Nanobody substitutions against an IraD/Gp25-like domain-containing protein

The target was an IraD/Gp25-like domain-containing protein from Pseudomonadota: MIGLDRRTGESISGLDHLRQSIEDILTTPLGSRRMRPEYGSKLRRYVDMPVNEGWKSAVQAEVARSLGRWEPRLRLERVVVTSVLDGQIGMTLTGEYLGSSAVMEVTA

The starting binder was a 116-residue nanobody: QLQLVESGGGLVQAGGSMRLSCAASGSISNYVMGWHRQAPGKQRELVAAIYKGLKIYDDSVKGRFTISRDNTKNTVYLQMNSLKVEDTAVYYCARLSSDDLTVLYWGQGTQVTVSS

Numbering is sequential along each chain and follows no antibody scheme. The site on the target combined a helix, bearing Leu15, Asp16 and Arg19, with a strand running from Ser100 to Val106. The binder's CDR2 lay along that strand, making backbone hydrogen bonds to target Ser101, Val103 and Glu105. Side chains from all three CDRs gathered around target Leu15, and Lys62 of the binder framework formed a salt bridge with target Glu77.

All structures and outcomes here were computed, and none was measured in an assay. Each trial modified the current lead, the best design up to that point, which at first was the starting nanobody.

Trial 1. The substitution was isoleucine 56 to lysine, at a CDR2 position that rested against target Ala102. Predicted affinity decreased, and the starting design was kept. The variant could not be placed on the target with confidence, so its contacts were unknown, but a charged side chain may have been a poor partner for a small nonpolar patch.

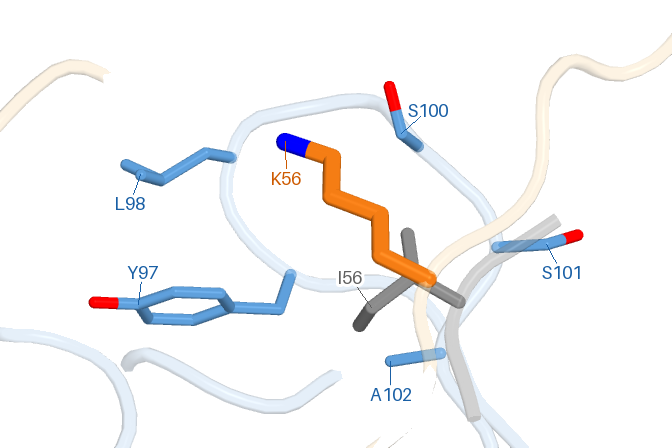
Isoleucine 56 (gray) to lysine (orange), with target Tyr97, Leu98, Ser100, Ser101 and Ala102 in blue. The close-ups each come from a single predicted structure, whose polar contacts are dashed; the text counts only contacts that most of the models share.

Trial 2. Changing lysine 52 to tyrosine removed a CDR2 positive charge that sat near another, target Arg19. This was predicted to be harmless but brought no gain, and it was not retained. The tyrosine lay against Arg19, so trading an apparent repulsion for a ring contact was evidently not enough in this design.

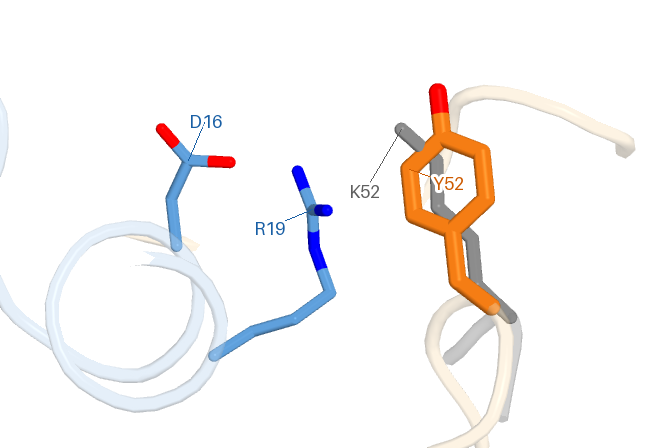
Lysine 52 to tyrosine, with target Asp16 and Arg19.

Trial 3. Isoleucine 56 to valine trimmed a carbon from the side chain touching target Ala102. The variant underperformed in silico and was set aside. No reliable binding arrangement emerged, though one possibility is that the position needed reach as well as nonpolar character.

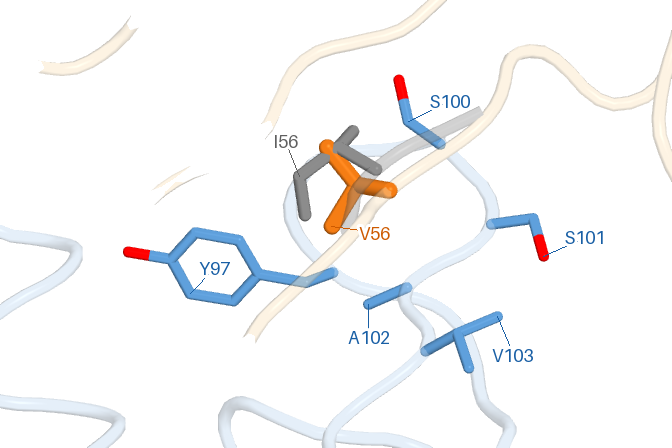
Isoleucine 56 to valine, overlaid on the earlier design's pose, with target Tyr97 and Ser100 through Val103.

Trial 4. In CDR3, serine 98 to threonine added a methyl group to a residue whose backbone bonded to that of target Leu15. Predicted affinity was essentially unchanged, and serine stayed. The binder shifted but kept the hydrogen bond, as might be expected for an interaction made by the main chain.

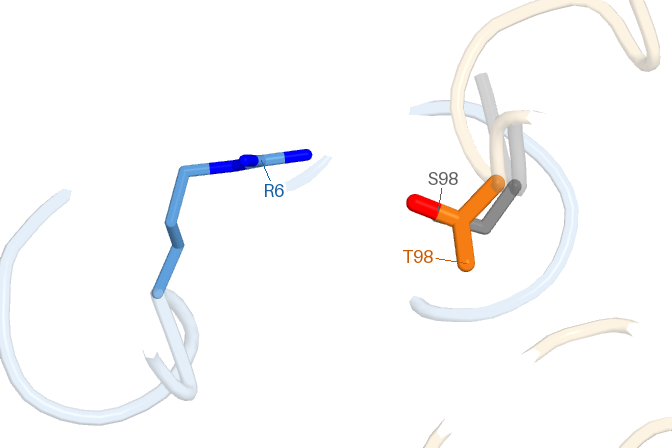
Serine 98 to threonine, with the old binder overlaid on the new pose and target Arg6 drawn.

Trial 5. Aspartate 99 to serine removed a charge from a CDR3 residue that only grazed target Ser13 and Gly14. The substitution was predicted to be tolerated, without displacing the current lead. Serine remained just as peripheral. Elsewhere, binder Lys55 gained packing against target Val103 and a salt bridge to target Glu105, with no evident net benefit.

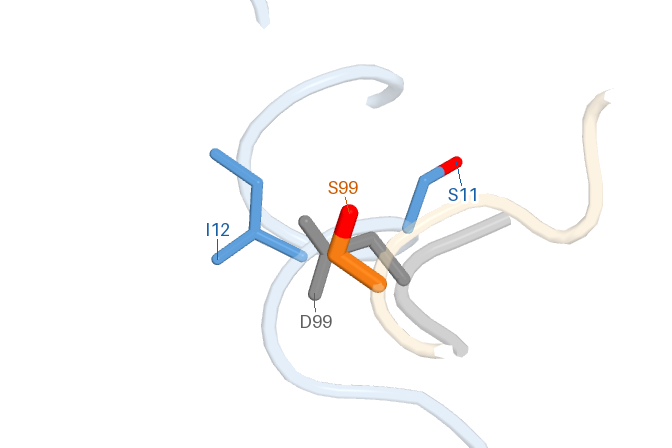
Aspartate 99 to serine, with the old binder superposed on the new pose beside target Ser11 and Ile12.

Trial 6. Glycine 53 to asparagine put a side chain on a CDR2 residue that had met the target only through a backbone hydrogen bond with Glu105. Predicted affinity increased greatly, and the variant became the current lead. In a shifted pose, Asn53 kept that bond, made a further one to the Glu105 backbone, hydrogen-bonded to target Glu23, and packed against target Arg19 and Met104. An amide can both donate and accept hydrogen bonds, and this one probably helped by engaging the helix and the strand together.

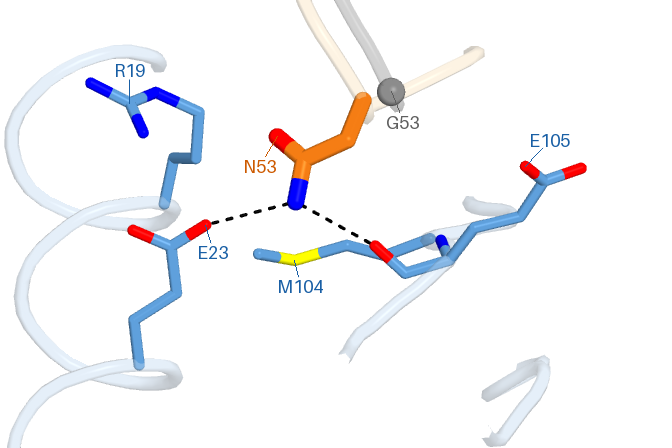
Glycine 53 to asparagine, with target Arg19, Glu23, Met104 and Glu105.

Trial 7. Lysine 52 to tryptophan was paired with leucine 101 to valine. The lysine now lay against target Arg19, while the leucine, in CDR3, just brushed target Leu15. The pair was predicted to be harmful and was dropped. The binder moved, with Trp52 still on Arg19 and Val101 only skimming target Gly9. Either the bulkier ring or the shorter aliphatic side chain could have been responsible.

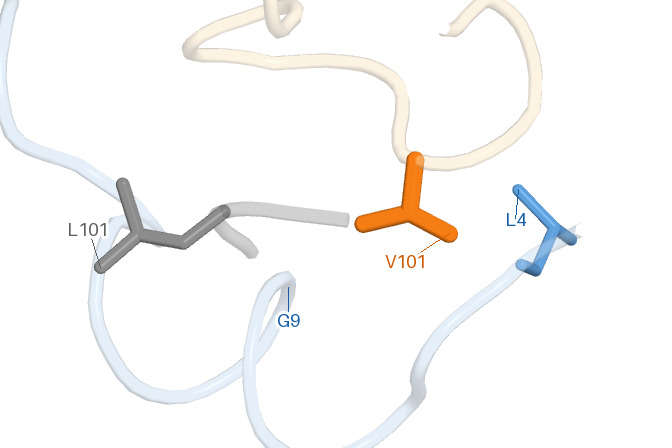
Leucine 101 to valine, with the old binder overlaid on the new pose and target Leu4 and Gly9 drawn.

Trial 8. Aspartate 99 to tyrosine replaced a residue that, in the current lead, hydrogen-bonded to target Ser13. Predicted affinity held about level, so aspartate remained. Tyr99 found no consistent partner, while binder Leu101 settled against Ser13 and binder Asp59 approached the similarly charged target Glu96. The bond from position 99 therefore seemed dispensable.

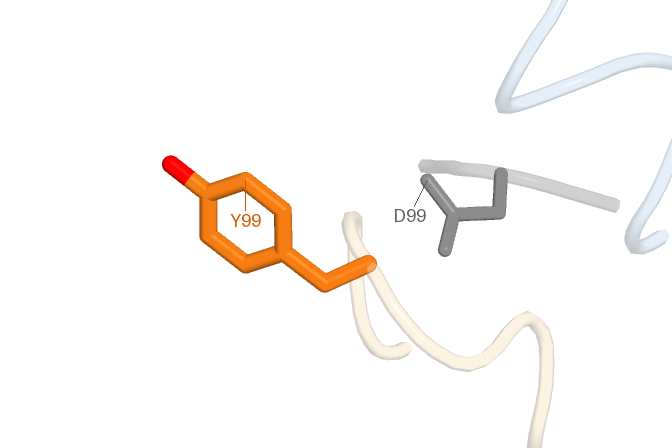
Aspartate 99 to tyrosine, with the old binder superposed on the new pose and no target residue near enough to draw.

Trial 9. This trial combined tyrosine 51 to histidine with tyrosine 57 to leucine, both in CDR2. Tyr51 had packed against and hydrogen-bonded to target Asp16, and Tyr57 had touched target Val103 while pairing with the backbone of target Ser101. Together they were predicted to be tolerated, with no advantage, and neither was adopted. His51 preserved the Asp16 interactions and also touched target Leu15. Leu57 lost the Val103 contact but kept the backbone bond, suggesting that the preserved hydrogen bonds mattered more than that packing.

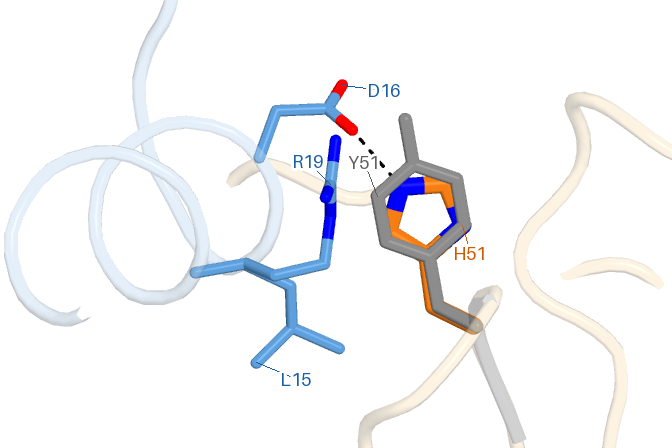
Tyrosine 51 to histidine, with target Leu15, Asp16 and Arg19.

Trial 10. Valine 32 to methionine, in CDR1, came with tyrosine 51 to asparagine. The valine had contacted target Leu15, and the tyrosine target Asp16. Predicted affinity decreased sharply, and the current lead stood. The modelled complex was too uncertain to interpret. Methionine may have crowded Leu15, or asparagine may have been too short to replace a ring, but the effects could not be separated.

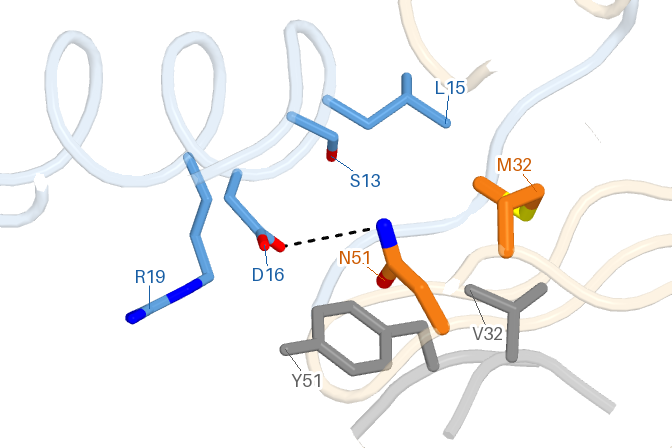
Tyrosine 51 to asparagine and valine 32 to methionine, with target Ser13, Leu15, Asp16 and Arg19.

Trial 11. Serine 98 to glutamine lengthened a residue that by now made only glancing contact with target Ser13, Gly14 and Leu15. This variant outperformed the current lead in silico and replaced it. Gln98 made a main-chain hydrogen bond with Leu15 and also bonded to the backbone of target Asp16. Meanwhile, binder Asn53 exchanged its packing on target Arg19 for a hydrogen bond, and binder Leu54 came against that arginine. Glutamine probably reached backbone groups near the start of the helix that the shorter serine and threonine side chains could not.

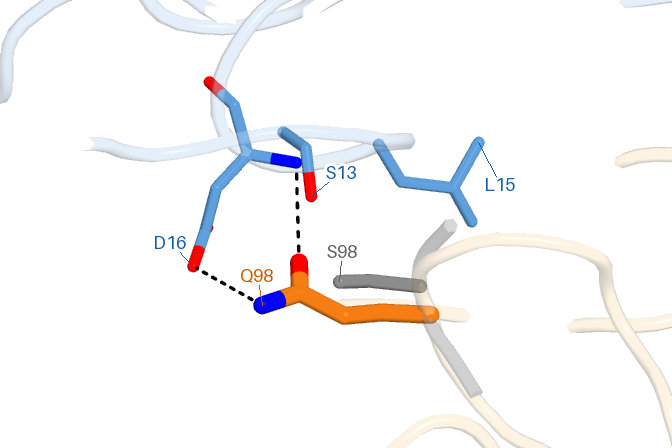
Serine 98 to glutamine, with target Ser13, Leu15 and Asp16.

Trial 12. Tyrosine 51 to aspartate was combined with aspartate 99 to tyrosine. Tyr51 had spanned target Leu15, Asp16 and Arg19, hydrogen-bonding to Asp16, and Asp99 had bonded to target Ser13. The combination was predicted to be severely damaging and was discarded. Asp51 still touched Leu15 and formed a salt bridge with Arg19, but placed its negative charge beside Asp16. Tyr99 met target Arg6 and the backbone of target Gly14, while binder Gln98 lost its bond to Asp16. Since Tyr99 alone had been neutral in an earlier lead, the acid at 51 was the likelier cause, though it was not tested alone.

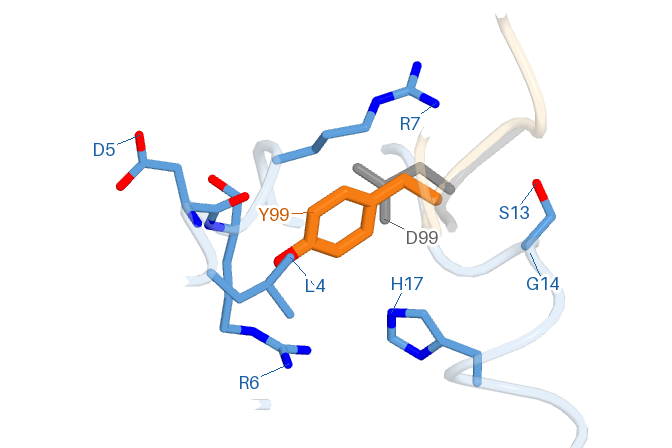
Aspartate 99 to tyrosine, with the old binder overlaid on the new pose among target residues including Arg6, Ser13, Gly14 and His17.

Trial 13. Tyrosine 51 to phenylalanine removed the hydroxyl from the residue bonded to target Asp16, and tyrosine 57 to proline altered the one touching target Val103 and paired with target Ser101. The variant underperformed by a wide margin in silico and was not kept. Both new residues still packed against the target, but neither made its predecessor's hydrogen bond. Binder Asn53 also lost its bond to target Arg19, and binder Lys62 its salt bridge to target Glu77. Phenylalanine has no side-chain donor and proline no backbone NH, so either or both could have explained the loss.

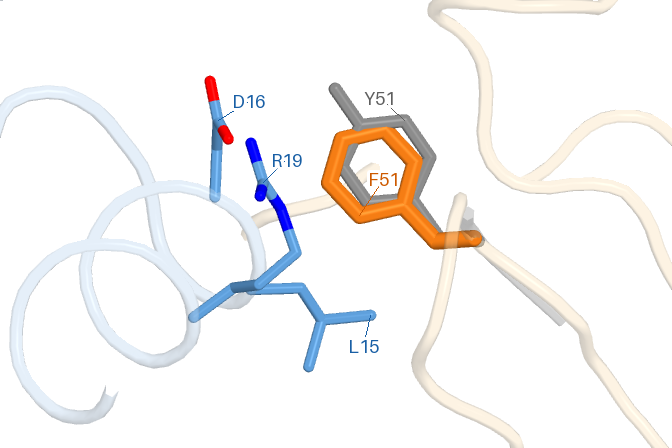
Tyrosine 51 to phenylalanine, with target Leu15, Asp16 and Arg19.

Trial 14. Lysine 52 to tyrosine was joined by isoleucine 56 to leucine, at positions touching target Arg19 and Ala102, respectively. The pair was predicted to be advantageous, and this design became the current lead. Tyr52 lay against Arg19 without a repelling charge, and Leu56 reached target Leu15 as well as Ala102. Binder Leu54 gained contact with target Met104, while binder Val32 left Leu15. The earlier neutral result for Tyr52 hinted that leucine's shape contributed, but the background had changed, so the credit belonged to the pair.

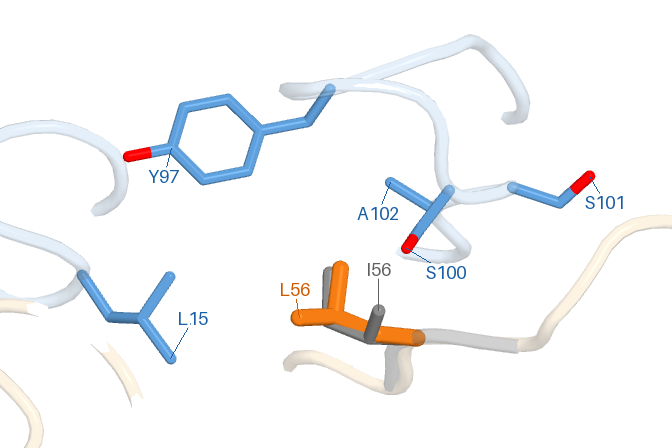
Isoleucine 56 to leucine, with target Leu15, Tyr97, Ser100, Ser101 and Ala102.

Trial 15. Tyrosine 52 to aspartate exchanged the ring lying on target Arg19 for a short acid. A large decrease in predicted affinity followed, and tyrosine was retained. Asp52 formed a salt bridge with Arg19 but also sat near target Glu23. Binder Asn53 lost its hydrogen bond to Arg19, and binder Leu54 its packing there. Repulsion from Glu23 and disruption of these neighbours probably outweighed the new ion pair.

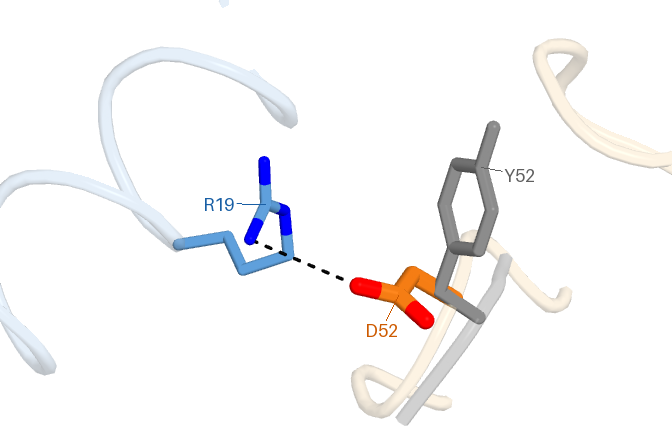
Tyrosine 52 to aspartate, with target Arg19.

Trial 16. Leucine 101 to glutamate introduced a charge where CDR3 rested on target Leu15. This was predicted to be harmful, and leucine stayed. The binder repositioned, with Glu101 against target Thr8 instead. Binder Gln98 lost its hydrogen bonds to Leu15, and binder Lys62 its salt bridge to target Glu77. A carboxylate was presumably ill suited to the nonpolar cluster around Leu15.

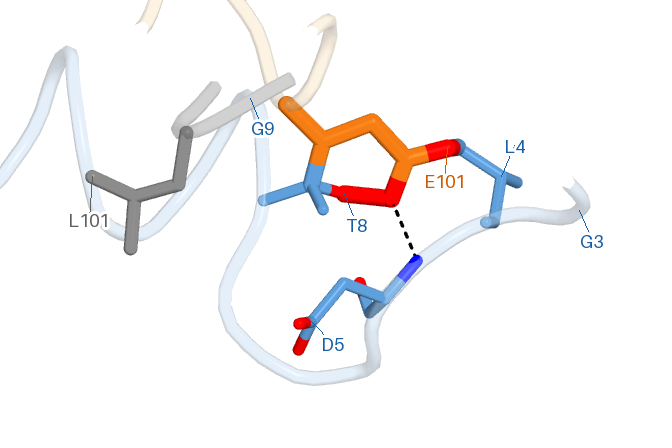
Leucine 101 to glutamate, with the old binder superposed on the new pose near target Leu4, Asp5, Thr8 and Gly9.

The best design overall came from trial 14 and carried lysine 52 to tyrosine, glycine 53 to asparagine, isoleucine 56 to leucine and serine 98 to glutamine. It far outperformed the starting nanobody in silico, and its interface was modelled with confidence.

Its sequence was: QLQLVESGGGLVQAGGSMRLSCAASGSISNYVMGWHRQAPGKQRELVAAIYYNLKLYDDSVKGRFTISRDNTKNTVYLQMNSLKVEDTAVYYCARLSQDDLTVLYWGQGTQVTVSS

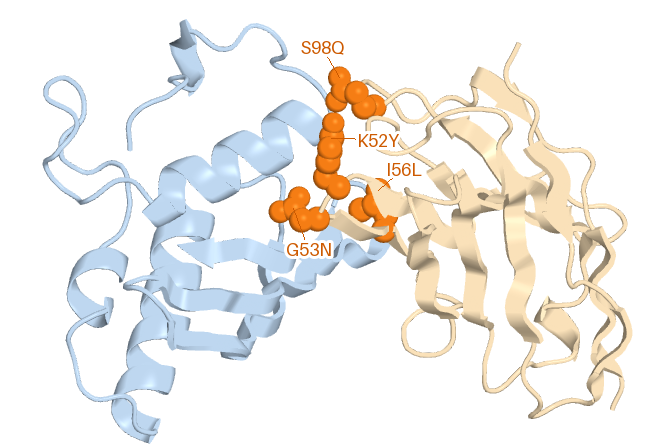
The whole final complex, with the target pale blue, the binder pale orange and the side chains that differ from the start as orange spheres.

Against this target, the predictions favored a binder whose CDR2 paired with the target strand through the backbones of residues 53, 55 and 57 while its side chains engaged the helix. The clearest preferences were for amides: asparagine at binder position 53, linking target Arg19 and Glu23 to Met104 and Glu105, and glutamine at 98, reaching the backbone of target Leu15 and Asp16. Target Leu15 was best surrounded by nonpolar side chains, in the end binder leucines 54, 56 and 101. Binder position 51 appeared to suit a ring able to hydrogen-bond to target Asp16, either tyrosine or histidine, although that evidence came from paired substitutions. Tyrosine at 52 was favored together with leucine at 56, and position 99 was permissive.

The predictions disfavored lysine or valine at binder position 56, glutamate at 101, and aspartate at 52 and probably at 51, even though each aspartate made a salt bridge with target Arg19. With less certainty, they also argued against giving up the hydrogen bond from position 51 or interrupting the backbone pairing with proline at 57.